# Tuning a nanobody against FliW

The target is FliW, a flagellar assembly factor from Actinomycetes. The site is a hydrophobic patch on its strands, bordered by loops and charged side chains.

Target sequence: MSAATPETADVPVTEPAAVLTFLDPPPGLGHLDRFALTPIDGAGQLFTLRSVDSPETRLFLLDPEPFFPDYHPHLAAETLSRLGLDTAEQQPATVLVVVHPATEDHPHTANLLAPVVINPATAMAVQTLLEGDDWPLRAPLNAA

Starting nanobody: EVQLVESGGGLVQAGGSLRLSCVASGITSSGFAYAWYRQPPGNERDWVATIFAYYTDPADSVKGRFTVSRDNAKNTLYLQMNSLEPEDTATYYCWDIFREIWGQGTLVTVSS

A model of the two together, with the target as the first chain:
């Protein structure tokens, strides 16, 4: 029996993708500011973030809360204002972090230094670099 | 070269059980991320379950009936399917999430 090939894309789809619009293109991704955020799992913990305009450009994002329950980064007021999250009604930001896939010598890691911050009502997003040295660029995902 | 090969599919009666395997060649690491998908005849591919780090997460439609596990020494991912129903008939694929690689698929047919 030969393997069945997906009808269109090789990327699995579990729910309709939300298209995020980045206030600034994420660092290292050139001009790309529109990305489809697609959950990979039903619990909404792991996502692909794939450029609409250049689909070969893709990142993996993770909800940090189950893996790093103490991760409560201070988001600058300027960042929240740019995203429209500075009202007294307190629309909580969605915070996701980039996953760096494992290598032979290192486990999967999460970028806790530069979260992706999303206004869930508008789908506006930014990847922001946190100041200070409270959070690592490569936090291991394994308890080891 | 990373390759995924599923096996263990076949014909089974409703209410029965079947265990699928997905053998991964290439780099192994603790905390790798894989998923099982299935494609019913004439339909789109549906998510079945994910294993990532220490978490496994089954879809609601199979929760309580299907269990994902792995054997790191054998580079093998398993899908234990219990209480099978005719609606579970599909070609089952494993998917390496970070490498975006599909296996070849293995057919499961559940008869009434």
């Amino acid at each position: 029996m030969s393997a069945a090939t997906p009808e269109t894309a090789d990327v699995p789809v579990t729910e309709p993708a939300a298209v995020l619009t980045f206030l600034d293109p994420p660092p290292g991704l050139g001009h790309l500011d529109r990305f489809a955020l697609t959950p990979i799992d039903g619990a909404g913990q792991l996502f692909t973030l794939r450029s609409v305009d250049s689909p070969e450009t893709r990142l993996f994002l993770l909800d940090p809360e189950p893996f790093f329950p103490d991760y409560h980064p201070h988001l600058a007021a300027e960042t929240l204002s740019r995203l429209g999250l500075d009202t007294a009604e307190q629309q909580p930001a969605t915070v996701l972090v980039v996953v760096h896939p494992a290598t032979e010598d290192h486990p999967h890691t999460a970028n806790l230094l530069a979260p992706v911050v999303i206004n869930p009502a508008t789908a506006m997003a930014v990847q922001t670099l946190l100041e200070g040295d409270d959070w690592p660029l490569r936090a291991p995902l394994n308890a080891a | 070269e990373v390759q995924l090969v599923e096996s263990g599919g076949g014909l089974v009666q409703a209410g029965g059980s079947l265990r699928l395997s997905c053998v991964a060649s290439g780099i192994t690491s603790s905390g790798f991320a894989y998923a099982w998908y299935r494609q019913p005849p004439g339909n789109e591919r549906d998510w079945v379950a994910t294993i990532f780090a220490y978490y496994t997460d089954p879809a609601d439609s199979v929760k309580g009936r299907f269990t994902v596990s792995r054997d790191n020494a054998k580079n093998t991912l398993y899908l234990q399917m219990n209480s099978l129903e005719p609606e579970d008939t599909a070609t089952y694929y494993c998917w390496d999430i970070f490498r975006e690689i599909w296996g070849q698929g293995t057919l499961v047919t559940v008869s009434s």

Both chains are numbered sequentially, without an antibody numbering scheme. All structures and changes in binding here are computational predictions, not laboratory measurements.

The nanobody meets the site with its three binding loops, CDR1 to CDR3, and part of its framework. Each design is made from, and compared with, the best one so far, called the parent sequence.

## 1. Position 30

The first design has alanine in place of Ser30, a CDR1 residue that only grazes the target's His108. It is neither a better nor a poorer predicted binder, so the parent sequence stays. Ala30 makes no lasting contact, and the serine hydroxyl seems to contribute little in this pose.

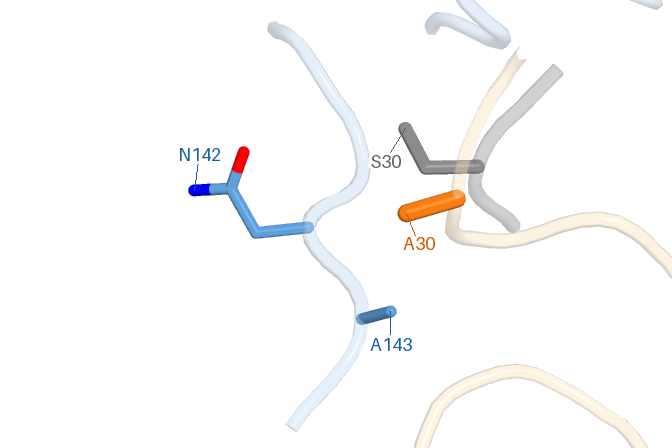
Ser30 (gray) to alanine (orange), with the target's Asn142 and Ala143 in blue. Throughout, dashed lines are the polar contacts of just the one model drawn; some don't hold up in repeat predictions, and the text doesn't count them.

## 2. Positions 53 and 54

In CDR2, aspartates go in place of Ala53 and Tyr54. The alanine brushes the target's Phe67, Leu141 and Asn142, while the tyrosine rests against Asn142.

This is a better predicted binder and becomes the parent sequence. Asp53 just reaches the target's His108, and Asp54 has no stable partner. The pose shifts: the binder's Ser30 hydrogen-bonds to the backbone of target His106, and its Phe52 leaves target Leu62 and gains His108. The benefit may come from this repositioning, and neither mutation can be credited alone.

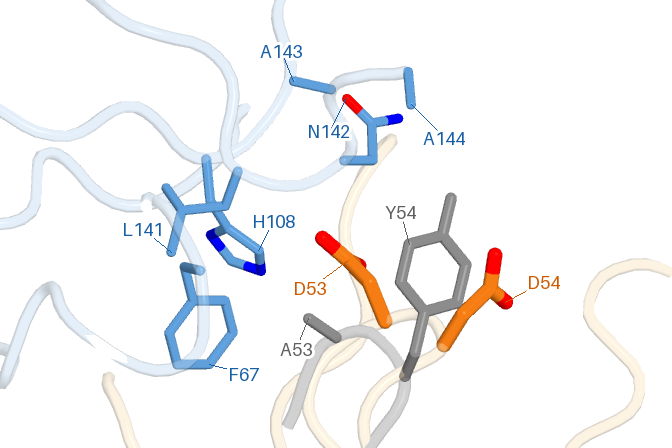
Ala53 and Tyr54 to aspartates, with target Phe67, His108, Leu141 and Asn142.

## 3. Position 30

Next comes isoleucine in place of Ser30, which now hydrogen-bonds to the backbones of the target's Thr103 and His106. The result is a poorer predicted binder and is dropped. It has no reliable pose, so any explanation is tentative, but isoleucine lacks the hydroxyl and its branched bulk may fit badly here.

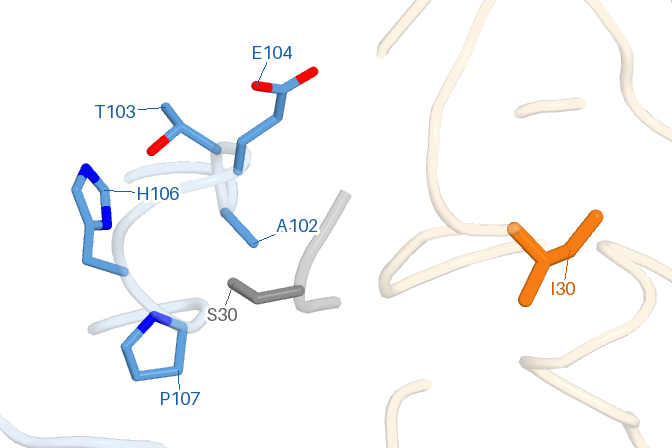
Ser30 to isoleucine, overlaid on the parent pose near target Thr103 and His106.

## 4. Position 31

This design carries arginine in place of Gly31, a CDR1 residue lightly touching the target's Ala102 and His108. It is a far poorer predicted binder and is not kept. The nanobody cannot be placed with confidence. Perhaps this parent's loop needs glycine's flexibility or lacks room for a long side chain.

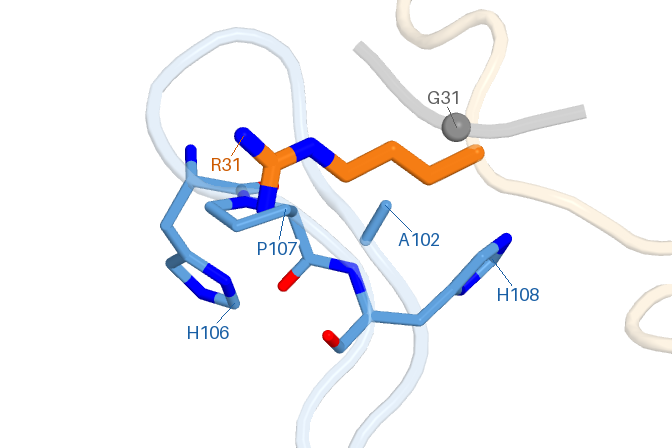
Gly31 to arginine, overlaid on the parent pose near target Ala102 and His108.

## 5. Positions 32 and 57

Leucine goes in place of Phe32 in CDR1, and glutamate in place of Asp57 in CDR2. The phenylalanine skims the target's His108, and the aspartate skims its Ala43 and Gln45.

The pair gives a much poorer predicted binder, with no dependable pose, and is discarded. Such faint contacts do not explain the loss, and either mutation could be responsible.

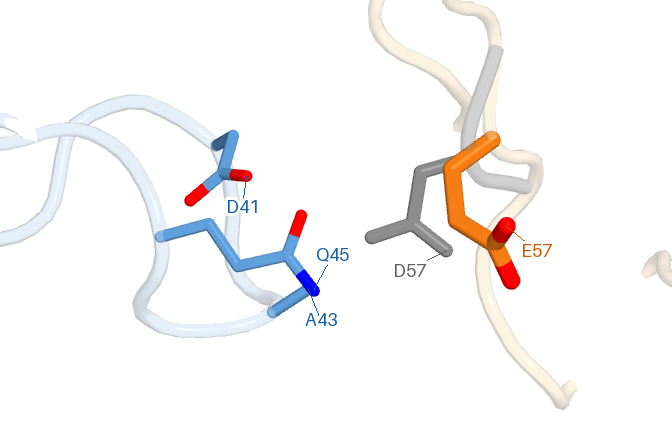
Asp57 to glutamate, overlaid on the parent pose near target Asp41, Ala43 and Gln45.

## 6. Position 98

In CDR3, tyrosine goes in place of Phe98, whose ring lies against the target's Phe60, Val99, Pro101 and His108. The design is a better predicted binder and takes over as the parent sequence.

Tyr98 keeps Phe60 and Pro101, and its backbone hydrogen-bonds to the target's Arg58. The pose moves again, bringing the binder's Phe32 onto target Phe60, Val99 and Pro101. The new hydroxyl has no evident partner, so the gain plausibly comes from seating both aromatic rings on the hydrophobic patch.

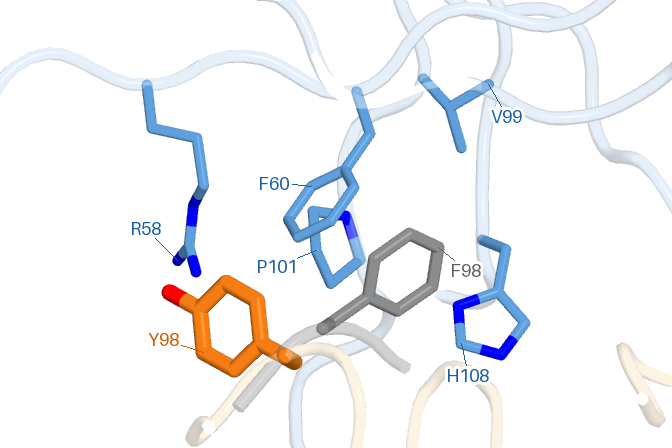
Phe98 to tyrosine, with target Arg58, Phe60, Val99, Pro101 and His108.

## 7. Position 30

Isoleucine in place of Ser30 is tried on the new parent sequence, where the serine has no persistent target contact. A poorer predicted binder results, and it is set aside. Ile30 finds no partner either, so contacts do not account for the loss. Since alanine was tolerated earlier, a bulky, branched residue may disturb the loop itself.

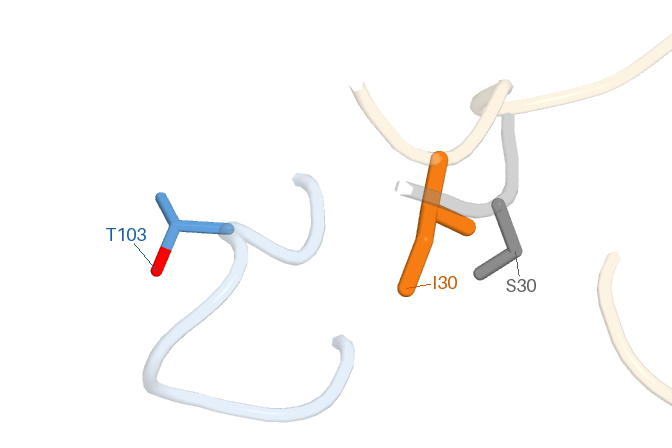
Ser30 to isoleucine, with target Thr103.

## 8. Position 98

Here glutamine stands in place of Tyr98, which sits on the target's Phe60 and Pro101 and bonds through its backbone to Arg58. This is a poorer predicted binder, so tyrosine stays.

Gln98 retains all of those contacts, although elsewhere the binder's Tyr37 loses target Val11 and its Phe52 loses His108. A flexible, polar side chain probably covers the hydrophobic surface less well than a flat ring, even when it touches the same residues.

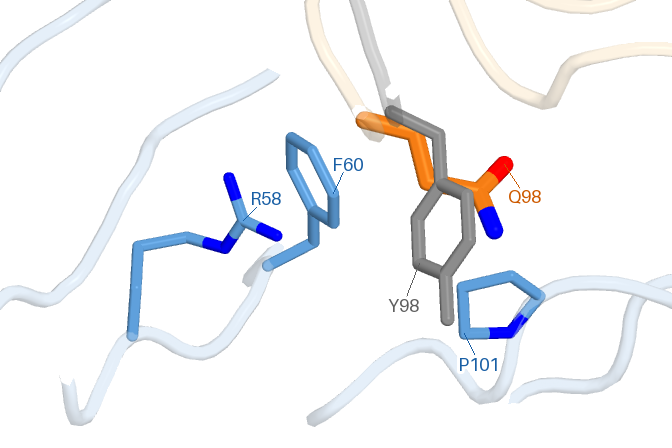
Tyr98 to glutamine, with target Arg58, Phe60 and Pro101.

## 9. Position 97

The mutation is alanine in place of Ile97, a CDR3 residue nestled against the target's Ile40 and Phe60. The design is a far better predicted binder and becomes the parent sequence.

Ala97 touches only Ile40. The binder's Phe32 now reaches Ile40 too, giving up Pro101 and His108, while its Ser29 meets target Glu104. The smaller side chain likely makes room for Phe32 to settle in: removing bulk at one position can improve the fit of another.

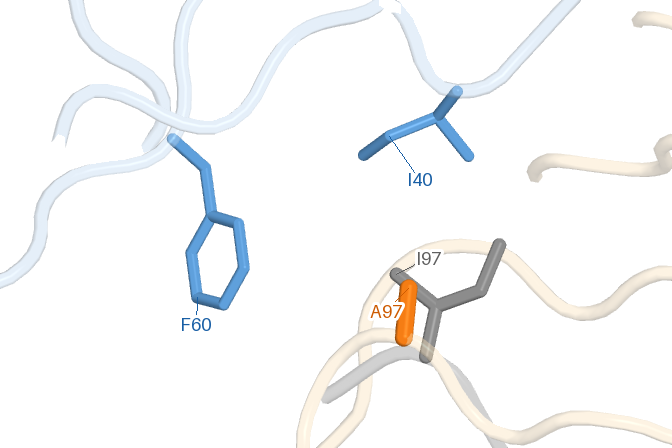
Ile97 to alanine, with target Ile40 and Phe60.

## 10. Position 57

Serine goes in place of Asp57. The aspartate lies against the target's Asp41, despite their shared negative charge, and hydrogen-bonds to the backbone of Gly42 and Ala43.

The outcome is a much poorer predicted binder, which is not carried forward. Ser57 still touches Asp41 but makes neither hydrogen bond, and the binder's Tyr55 stops packing on Asp41. A carboxylate is a good acceptor for backbone NH groups, and that anchoring apparently outweighs the repulsion.

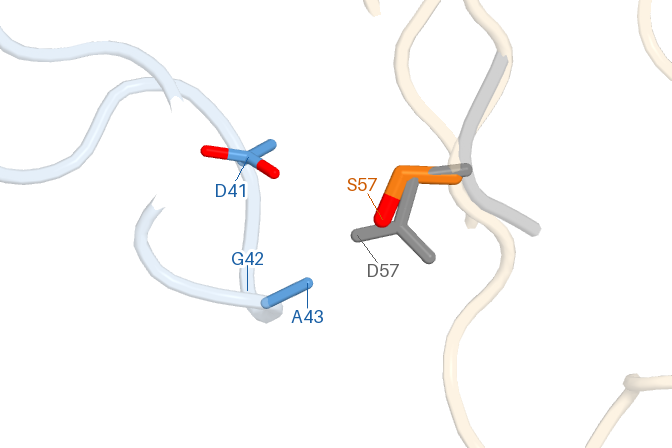
Asp57 to serine, with target Asp41, Gly42 and Ala43.

## 11. Positions 30 and 31

This design combines isoleucine in place of Ser30 with arginine in place of Gly31. Both original residues graze the target's Ala102, and the glycine also grazes Pro101 and His108.

It is a far poorer predicted binder and is dropped. Ile30 has no steady contact, while the backbone of Arg31 hydrogen-bonds to His108. The binder's Phe32 slips from target Ile40 and Val99 toward Pro101 and His108, suggesting a displaced CDR1. This design alone cannot divide the blame.

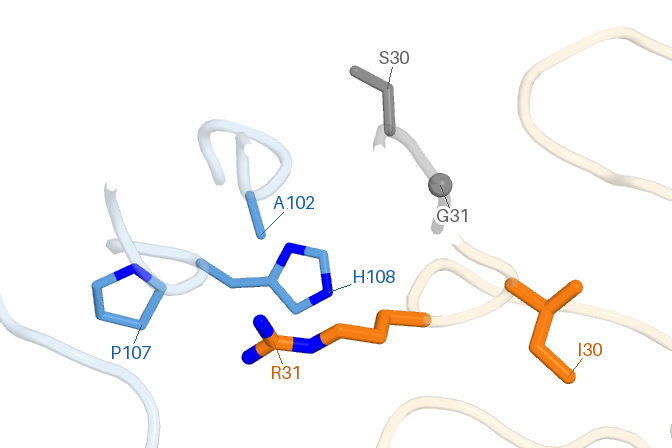
Ser30 to isoleucine and Gly31 to arginine, with the old binder overlaid on the new pose near target Ala102 and His108.

## 12. Position 31

Now arginine in place of Gly31 is the only mutation, at a residue that brushes the target's Pro101, Ala102 and His108. As a predicted binder it is about level with the parent sequence, which is retained.

Arg31 packs on Ala102, and its backbone hydrogen-bonds to Ala102 and His108. The binder's Ser29 loses target Glu104, perhaps offsetting these gains. The same mutation was very costly in design 4, so tolerance depends on the surrounding sequence. The loss in design 11 now points to Ile30, alone or with the arginine.

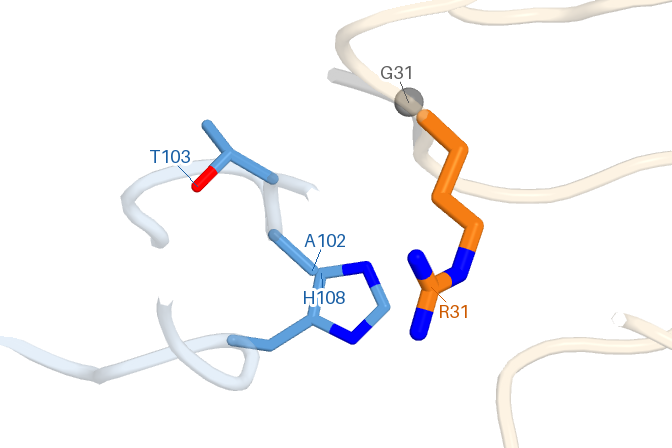
Gly31 to arginine, with target Ala102, Thr103 and His108.

## 13. Positions 29 and 31

Leucine in place of Ser29 joins arginine in place of Gly31. The serine rests on the target's Thr103 and Glu104, and the glycine has only light contacts along the same loop.

Together they make a much poorer predicted binder, and the parent sequence stands. Arg31 again meets Ala102 and His108, but Leu29 has no stable contact. The binder's Phe32 also loses target Val99, and its Tyr55 loses a hydrogen bond to Asp41. Because arginine alone was neutral, leucine is the likelier cause, perhaps being too large and nonpolar for these polar neighbors.

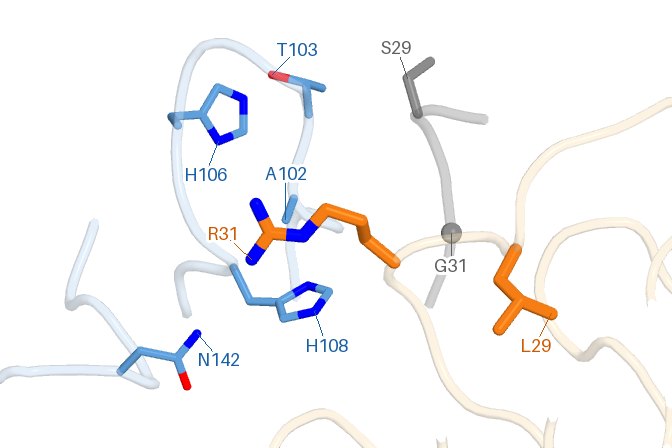
Ser29 to leucine and Gly31 to arginine, with the old binder overlaid on the new pose near target Ala102, Thr103 and His108.

## 14. Positions 30 and 57

Isoleucine goes in place of Ser30, which barely reaches the target's Ala102, and serine in place of Asp57, which touches target Asp41 and bonds to the Gly42 and Ala43 backbone.

This is a far poorer predicted binder and is discarded. Ile30 stays out of steady contact, and Ser57 keeps only Asp41. Ser57 alone caused a large drop on this parent, so the missing hydrogen bonds may be explanation enough.

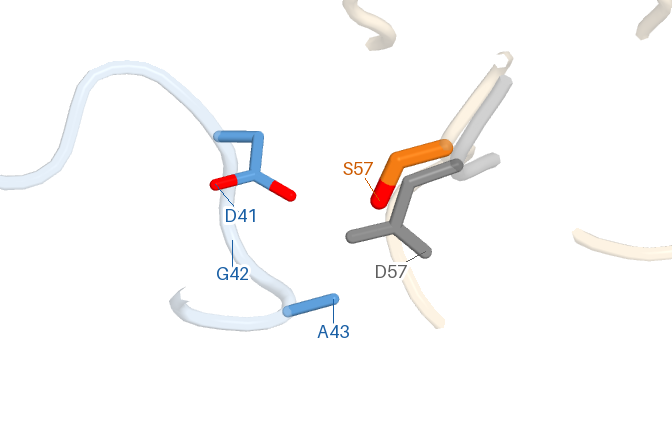
Asp57 to serine, with target Asp41, Gly42 and Ala43.

## 15. Position 28

The design has serine in place of Thr28, a CDR1 residue with no regular target contact. It is an essentially equal predicted binder, leaving the parent sequence unchanged. Ser28 also stays clear of the target, so losing a methyl group probably matters little.

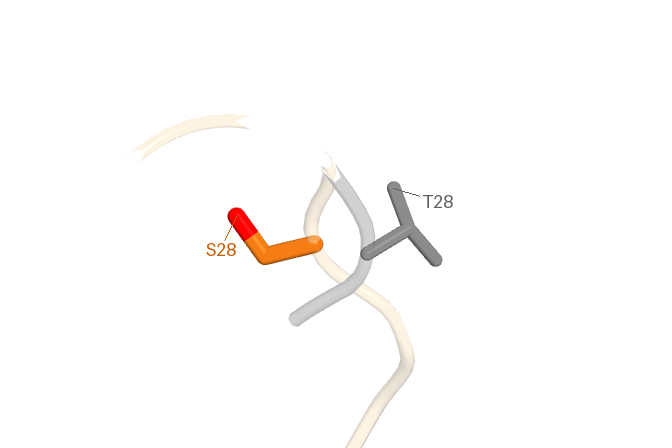
Thr28 to serine, with no target residue close enough to draw.

## 16. Position 32

Glutamine goes in place of Phe32, which packs against the target's Ile40, Phe60 and Val99. The design is a far poorer predicted binder and is not kept. No trustworthy pose emerges, but a polar amide is presumably a poor substitute for a ring among these hydrophobic side chains.

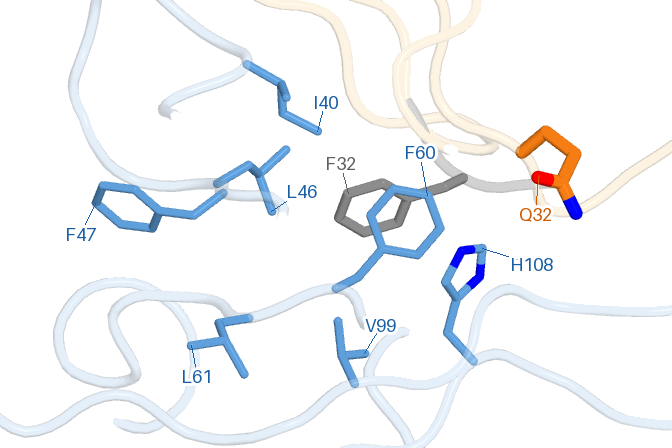
Phe32 to glutamine, with target Ile40, Phe60 and Val99.

## What FliW wants from a binder

The best sequence is design 9, carrying Asp53, Asp54, Ala97 and Tyr98. It is a far better predicted binder than the starting nanobody, with a confidently modelled interface.

Final nanobody: EVQLVESGGGLVQAGGSLRLSCVASGITSSGFAYAWYRQPPGNERDWVATIFDDYTDPADSVKGRFTVSRDNAKNTLYLQMNSLEPEDTATYYCWDAYREIWGQGTLVTVSS

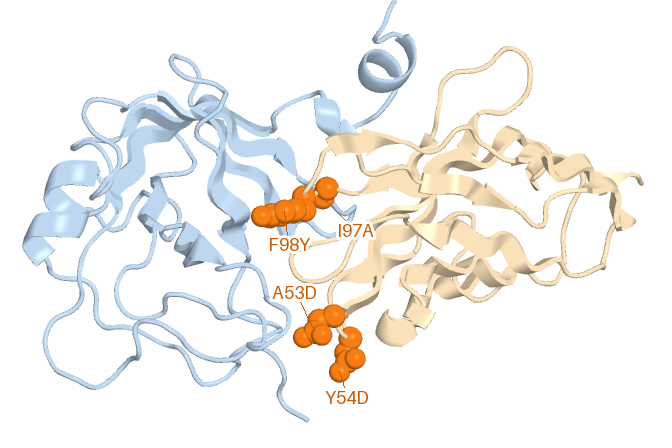
The final complex, with the target pale blue, the binder pale orange and the changed side chains as orange spheres.

The predictions favor aromatic cover for the target's Ile40, Phe60, Val99 and Pro101, supplied by the binder's Phe32 and Tyr98, with a small residue at 97 to leave room. They also favor aspartate at binder position 57, gripping the backbone of target Gly42 and Ala43. The aspartates at 53 and 54 help as a pair, apparently indirectly.

Other contacts support the modelled interface but were never varied. The binder's Phe52 and Tyr55 cover target Leu46 and Phe67, its Glu100 forms a salt bridge with target Arg50, and its framework residues Tyr37, Trp47, Thr50 and Trp102 add packing.

In CDR1, the predictions favor small residues at 29 and 30, while arginine at 31 is at best neutral. They argue against bulky hydrophobic side chains at 29 or 30, glutamine in place of either ring at 32 or 98, and trading Asp57 for serine to relieve its apparent charge clash.